# Substitutions in a minibinder against a Photorhabdus phage tail assembly protein

Target, a phage tail assembly protein from Photorhabdus: MSTTTYHLQFPYTTAAGVRIEELQLSRLKVKDIKATRRASENPTDWDDILIARSTGLLPEDIEQMDVADYLALQKRFQQVIGLDQGNKNSVASIGDVGTMVPVPAERD

Starting binder: SRERLLRIIFRKLREFYRLMRSGPMTARKRRRIIRLIRKIQRLLRRMFSAMKDAADEDDNDEDFIKTFMFLLQIYRNADRVKRVLEAQ

Folding the sequences together gives this model.
């Protein structure tokens, strides 16, 4: 199986009038990573490019997607390659560094 | 080597984690954490460059893909923390 189906939590209609309720996710290959590297040298751009290559969506279509679905797609890429395993090793904890920022409540 | 570079990255990540858990967030601590993240991101960019130079021709090299995606996850999460701290 070279594709999997992801059902959007928040279906939407693209600017071109195409209704999107589910996405067929292609497995990433080395060529996709190489193409992503050629498209941008900044790693902060790579997630959007990889999602576009896996889903076949245009960048403007991805911009209209609900954040919950976007984050779910990122998580599914991790699950497909085994990064989101249910163990307690330090590598998995390090991978979630961004969710552990302590923010004082009085500053918000 | 990639293994040595990765060990250095993990050592710095552990230091970052300890700083985030220790004591109140002062301006001095915030600046120290931002500098540590910048160093981690530089090391990760070196890893990405090393992977580009050593990349093989097999489009289905799952070990390469897993390593790339794992390092990208670390880079993205570190960048998110840095942006939050810089906004304070």
């Amino acid at each position: 199986m070279s594709t999997t189906t992801y059902h959007l939590q928040f279906p939407y209609t693209t600017a071109a009038g195409v209704r999107i309720e589910e996405l067929q996710l292609s497995r990433l290959k080395v060529k996709d990573i190489k193409a992503t590297r050629r498209a941008s040298e900044n790693p902060t751009d790579w997630d959007d490019i990889l999602i576009a290559r896996s889903t076949g969506l245009l960048p403007e279509d991805i911009e209209q997607m609900d954040v919950a679905d976007y984050l779910a797609l990122q998580k599914r890429f991790q699950q497909v390659i085994g990064l989101d395993q249910g163990n307690k090793n330090s590598v998995a904890s390090i991978g979630d560094v961004g969710t552990m920022v302590p923010v004082p409540a009085e500053r918000d | 080597s990639r293994e040595r570079l990765l060990r250095i990255i993990f050592r710095k990540l552990r230091e970052f984690y300890r700083l985030m858990r220790s004591g109140p967030m002062t301006a001095r601590k915030r600046r120290r954490i931002i500098r540590l993240i910048r160093k981690i991101q530089r090391l990760l960019r070196r890893m990405f460059s090393a992977m580009k130079d050593a990349a093989d021709e097999d489009d289905n090299d799952e070990d390469f893909i897993k390593t790339f995606m794992f390092l990208l996850q670390i880079y993205r999460n570190a960048d998110r923390v840095k942006r939050v701290l810089e906004a304070q």

All structures and outcomes here were predicted by models, and none was tested experimentally.

## p.Arg76Leu

Applied to the starting design, p.Arg76Leu was predicted to favor binding and was kept. In binder helix 3, Arg76 had formed a salt bridge with target Asp47 and touched Gln74. Leucine lay against target Thr44 and Asp47, while binder Tyr75 lost Thr44. Compact packing may have suited this spot better than a flexible charge.

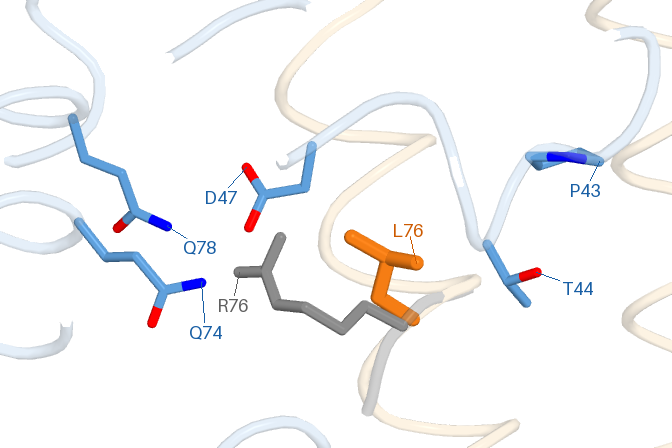
Substitution p.Arg76Leu near target Thr44, Asp47 and Gln74, with the old side chain gray, the new orange and target residues blue. Throughout, dashed lines are the polar contacts of just the one model drawn; the text follows the consensus of the predictions, so the two can differ.

## p.Phe16Tyr/p.Asp61Thr/p.Tyr75Gln/p.Gln88Phe

This set amounted to a large downgrade in predicted binding and was dropped. Binder Tyr75 had rested on target Pro43, whereas the other replaced residues had made little or no contact. Losing that ring may have mattered, but the variant had no reliable placement to confirm it.

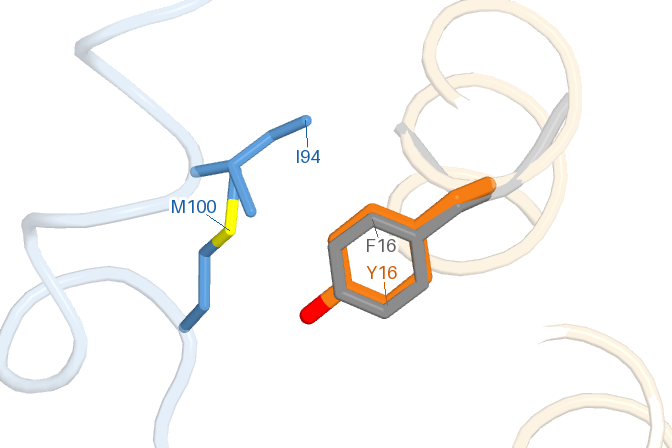
Substitution p.Phe16Tyr overlaid on the earlier pose, near target Ile94 and Met100.

## p.Leu13Met/p.Asp59Leu/p.Phe68Lys/p.Tyr75Gln

Under these substitutions, modelled binding was far worse, and no dependable complex emerged. Binder Asp59 had hydrogen-bonded to the backbone of target Val30 and Lys31, and binder Phe68 had covered target Ile33, Arg37 and Trp46. Removing a polar loop anchor or placing a charge in that patch could each have hurt.

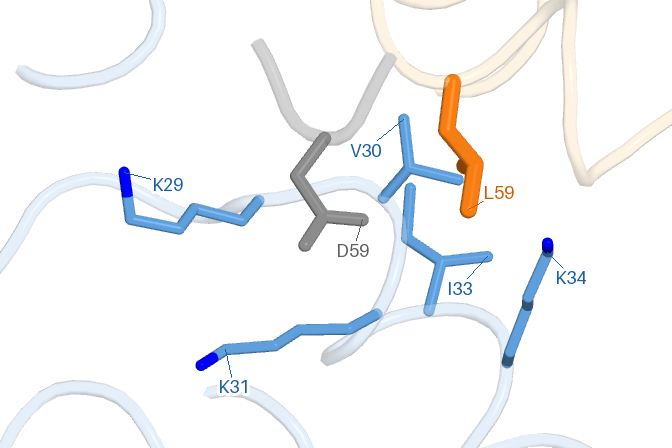
Substitution p.Asp59Leu overlaid on the earlier pose, near target Lys29, Val30 and Lys31.

## p.Ala54Ser

The p.Ala54Ser variant, set against the best design so far, was an equivalent binder in the prediction and was not kept. Neither residue at this helix 2 position made steady target contact, so the added hydroxyl apparently had little to offer.

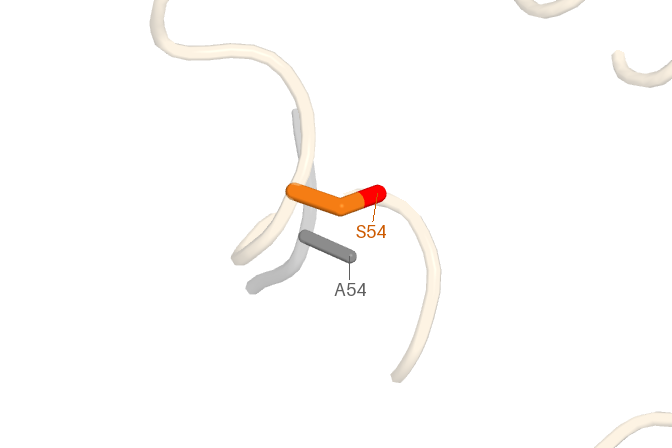
Substitution p.Ala54Ser, with no target residue close enough to draw.

## p.Phe64Trp

The p.Phe64Trp variant was expected to bind far less tightly than the best design so far. In binder helix 3, Phe64 had sat against target Val30 and Ile33; with tryptophan, the binder could not be placed reliably. Both residues are aromatic, which suggested a site sensitive to size or shape.

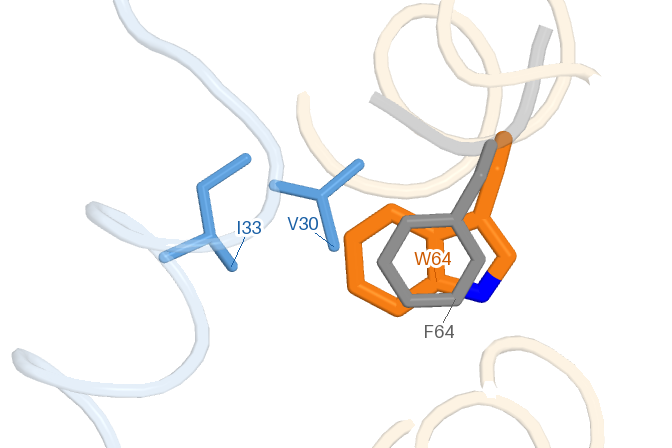
Substitution p.Phe64Trp beside target Val30 and Ile33.

## p.Phe10Leu/p.Leu13Tyr/p.Ala27Ile/p.Glu62Asp

Applied to the best design so far, this set favored predicted binding and was carried forward. In binder helix 1, Leu10 grazed target Ile94 where phenylalanine had made no steady contact, and position 13 exchanged packing on target Ile94 for a light touch on Val97. Binder position 27 stayed off the interface, and Asp62 preserved the salt bridge to target Arg27. These contacts did not explain the gain.

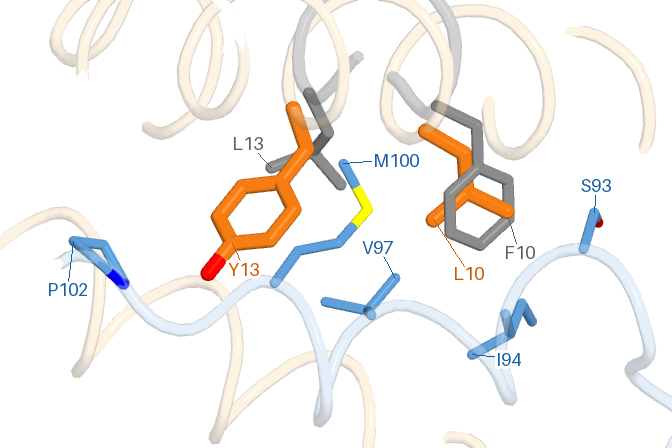
Substitutions p.Leu13Tyr and p.Phe10Leu near target Ile94 and Val97.

## p.Asp62Glu

The reversion p.Asp62Glu counted as neutral for computed binding, so aspartate stayed. Both acids paired with target Arg27, suggesting that this salt bridge tolerated either side-chain length.

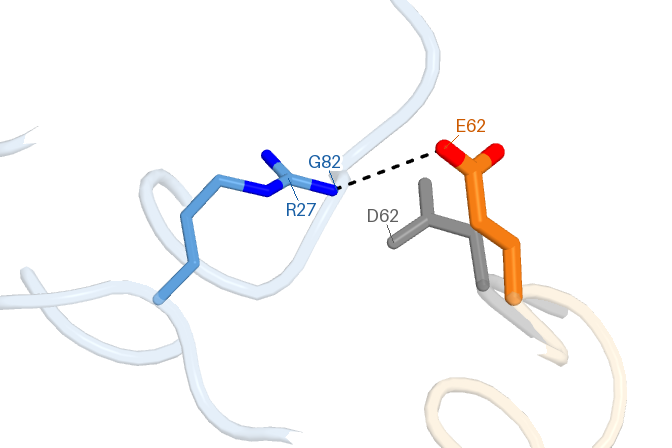
Substitution p.Asp62Glu near target Arg27 and Gly82.

## p.Ile74His

Under p.Ile74His, predicted binding was worse. Neither residue at this helix 3 position contacted the target steadily, though the binder shifted. Direct contacts offered no explanation; the more polar histidine may have disturbed the binder's own packing.

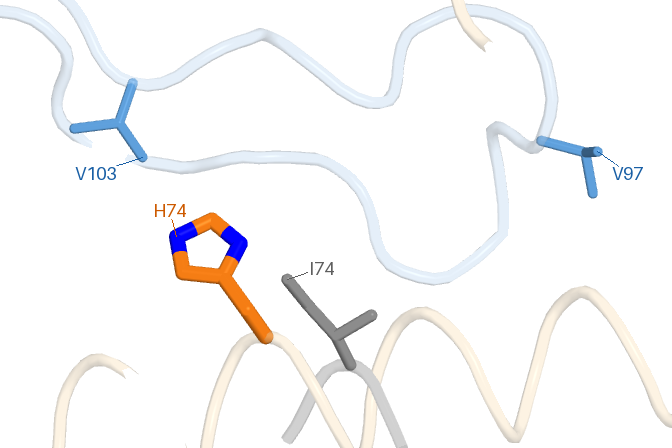
Substitution p.Ile74His near target Val97 and Val103.

## p.Tyr13Leu

Set against the best design so far, p.Tyr13Leu gave an equivalent modelled binder and was not retained. The light contact with target Val97 disappeared, while binder Tyr17 picked up target Thr99. Binder Tyr13 thus seemed unnecessary for the earlier gain.

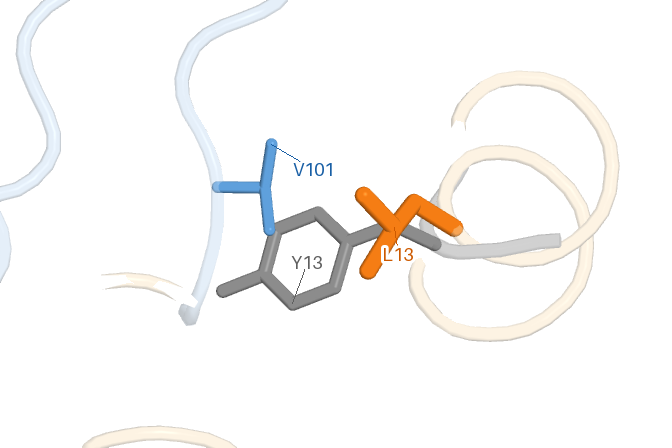
Substitution p.Tyr13Leu near target Val101.

## p.Leu10Met/p.Asp59Trp/p.Phe70Val/p.Leu76Tyr

This variant was expected to bind much less tightly than the best design so far, and its docking was uncertain. Bulky rings replaced binder Asp59, which had held the backbone of target Val30 and Lys31, and binder Leu76, which had fitted against target Thr44 and Asp47. Crowding was plausible, but no substitution was isolated.

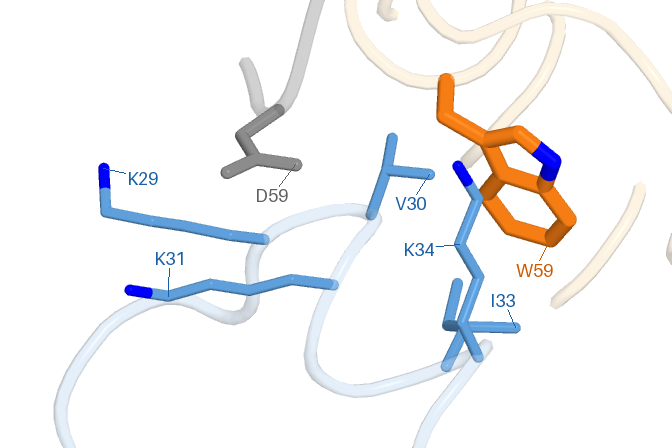
Substitution p.Asp59Trp overlaid on the earlier pose, near target Lys29, Val30 and Lys31.

## p.Leu6Tyr/p.Tyr13Leu/p.Phe48Leu/p.Asp56Asn

Applied together, these substitutions were predicted to disfavor binding. In binder helix 2, Phe48 had touched target Pro43 and Trp46 and made a backbone hydrogen bond to Arg37; leucine retained only Trp46. The binder shifted, and its Asp59 lost its hydrogen bonds to the target. New contacts, including binder Leu13 with target Ile94 and binder Arg45 with target Pro43, apparently did not compensate.

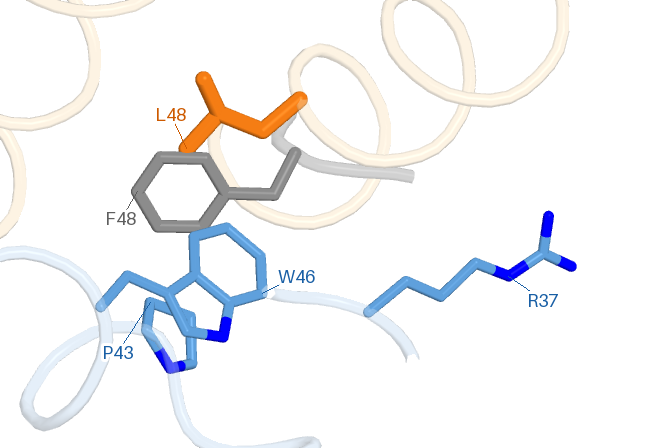
Substitution p.Phe48Leu beside target Arg37, Pro43 and Trp46.

## p.Phe70Leu

The substitution p.Phe70Leu read as neutral for modelled binding and was set aside. In binder helix 3, phenylalanine had brushed target Leu83, whereas leucine met target Val91 in a shifted pose. One hydrophobic contact seemed to stand in for another.

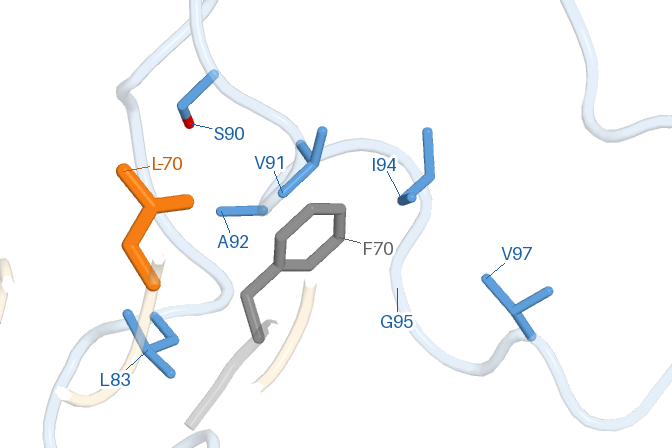
Substitution p.Phe70Leu near target Leu83 and Val91.

## p.Arg14Glu/p.Phe64Leu/p.Leu72Val/p.Tyr75Phe

Under this combination, computed binding was far worse, with no trustworthy placement. Smaller side chains replaced binder Phe64, against target Val30 and Ile33, and binder Leu72, against target Pro43 and Trp46. Both patches may have been underfilled, although the charge reversal at binder position 14 and the hydroxyl lost at 75 could not be excluded.

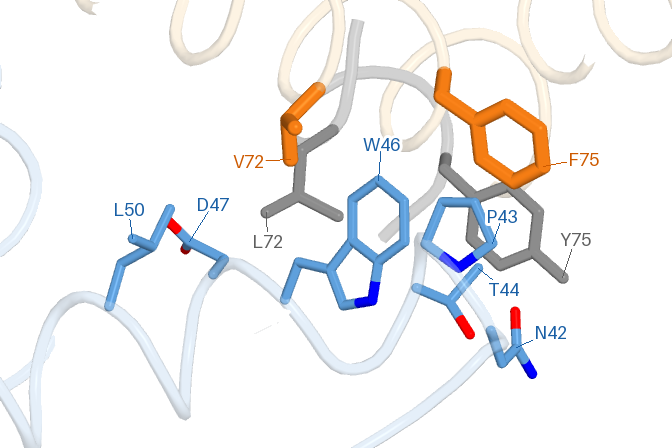
Substitutions p.Leu72Val and p.Tyr75Phe near target Pro43, Thr44 and Trp46.

## p.Leu10His

The p.Leu10His variant matched the best design so far in predicted binding, and leucine stayed. Position 10 lost its faint contact with target Ile94, but the pose shifted, bringing binder Ile74 onto that residue and binder Phe68 onto target Arg37. Leucine here appeared dispensable.

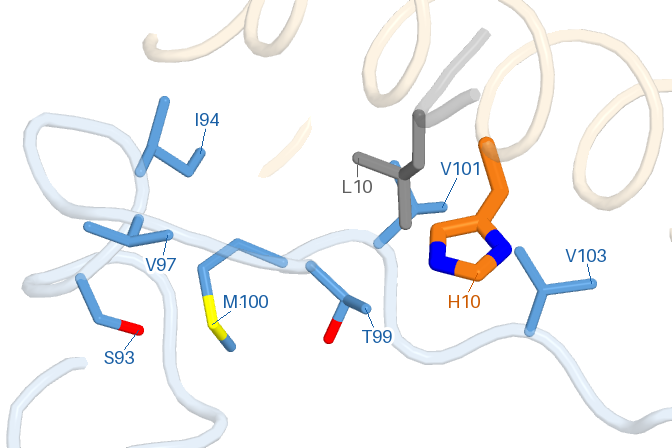
Substitution p.Leu10His near target Ile94, Val97 and Val101.

## p.Lys52Ile

The p.Lys52Ile variant was expected to bind more tightly than the best design so far and replaced it. In binder helix 2, lysine had lain against target Arg37, another positive charge. Isoleucine packed against target Ile33, Lys34 and Arg37, with a backbone hydrogen bond to Lys34.

As the pose shifted, binder Asp53 formed a salt bridge with target Arg37, and binder Glu57 reached target Lys31 and Lys34. Less repulsion and broader packing probably outweighed the backbone hydrogen bonds lost at binder Phe48 and Asp59.

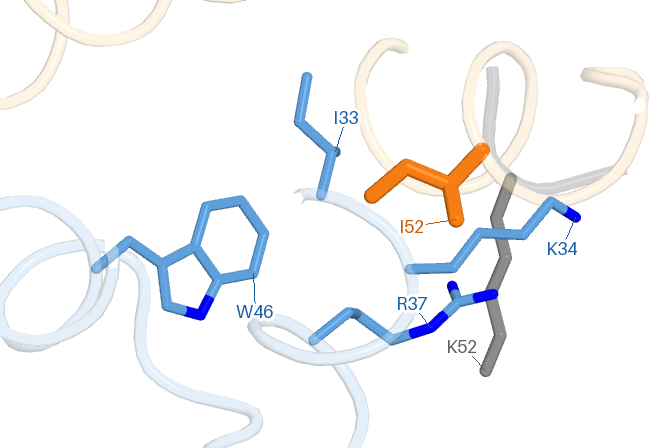
Substitution p.Lys52Ile among target Ile33, Lys34, Arg37 and Trp46.

## p.Tyr13Leu/p.Asp62Glu/p.Lys66Trp/p.Gln73Tyr

Applied to the best design so far, this set favored modelled binding and was kept. In binder helix 3, Lys66 and Gln73 had only skimmed the target. Trp66 now leaned on target Leu83 and hydrogen-bonded to the Gly82 backbone, while binder Tyr73 spread across target Asp47, Gln78 and Leu83. The pose moved, binder Leu13 regained target Ile94, and binder Ile52 lost target Ile33.

The reversions at 13 and 62 had each been neutral earlier, making the new rings the likelier contributors, though neither was tried alone.

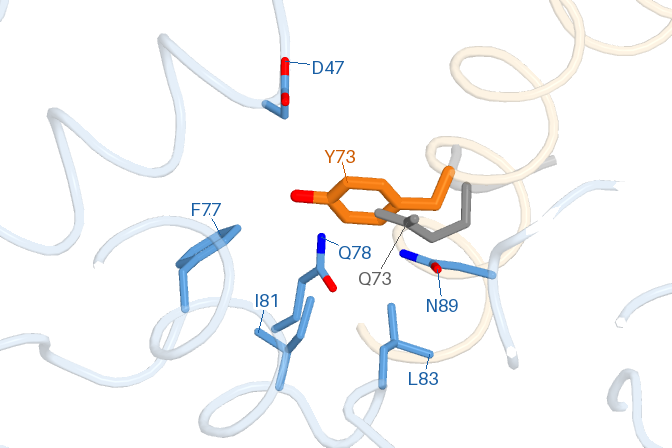
Substitution p.Gln73Tyr near target Asp47, Gln78 and Leu83.

## p.Arg21Pro/p.Asp53Ser/p.Phe64Ser/p.Tyr73Ile

This set was a large downgrade in predicted binding and gave no credible complex. It removed the acid paired with target Arg37, the ring on target Val30 and Ile33, and the ring beside target Gln78. Proline could also have distorted binder helix 1. These effects could not be separated.

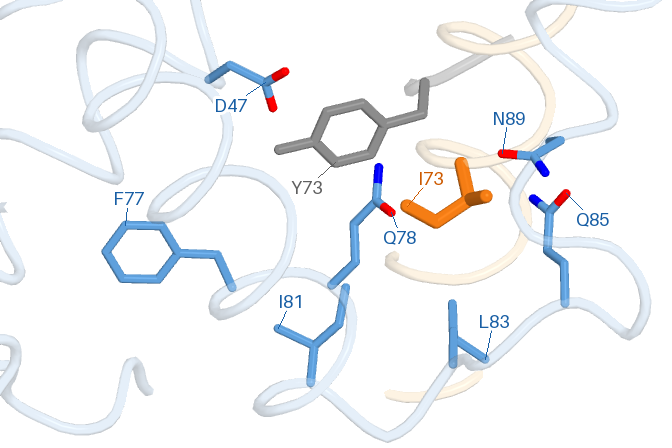
Substitution p.Tyr73Ile near target Asp47, Gln78 and Leu83.

## The resulting design and the target's preferences

The best design overall carried p.Phe10Leu/p.Ala27Ile/p.Lys52Ile/p.Lys66Trp/p.Gln73Tyr/p.Arg76Leu and was predicted to bind far better than the start.

Final binder: SRERLLRIILRKLREFYRLMRSGPMTIRKRRRIIRLIRKIQRLLRRMFSAMIDAADEDDNDEDFIWTFMFLLYIYLNADRVKRVLEAQ

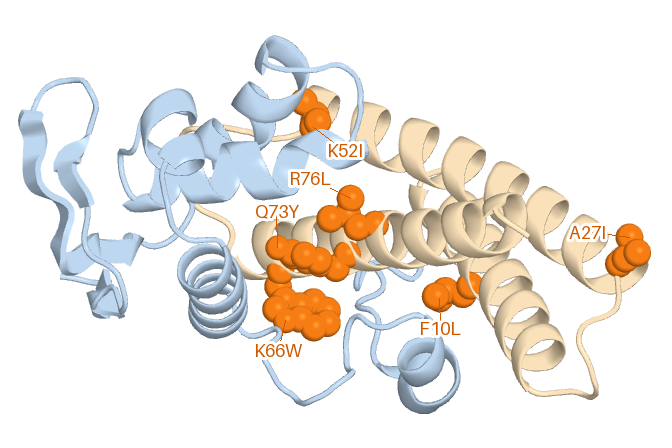
The final complex, with the target pale blue, the binder pale orange and side chains differing from the start as orange spheres.

The predictions favored a hydrophobic face on binder helix 3. Its Phe64, Ile65 and Phe68 gathered around target Ile33, its Met69 reached target Leu50 and Phe77, and its Leu72 joined Phe48 from helix 2 on target Pro43 and Trp46. Aliphatic residues did better than positive ones at binder positions 52 and 76, and aromatics at 66 and 73 were favored as part of a set. Binder acids at 53 and 62 complemented target Arg37 and Arg27, respectively. Binder positions 10, 13, 54 and 70 tolerated the single substitutions tried.

The predictions argued most directly against tryptophan at binder position 64, where every variant lacking phenylalanine fared far worse, and against histidine at 74. With less certainty, because the substitutions came in groups, they discouraged shrinking binder Phe48 or Leu72, putting a charge at 68, replacing Tyr75, or exchanging the loop's Asp59 for a hydrophobic residue.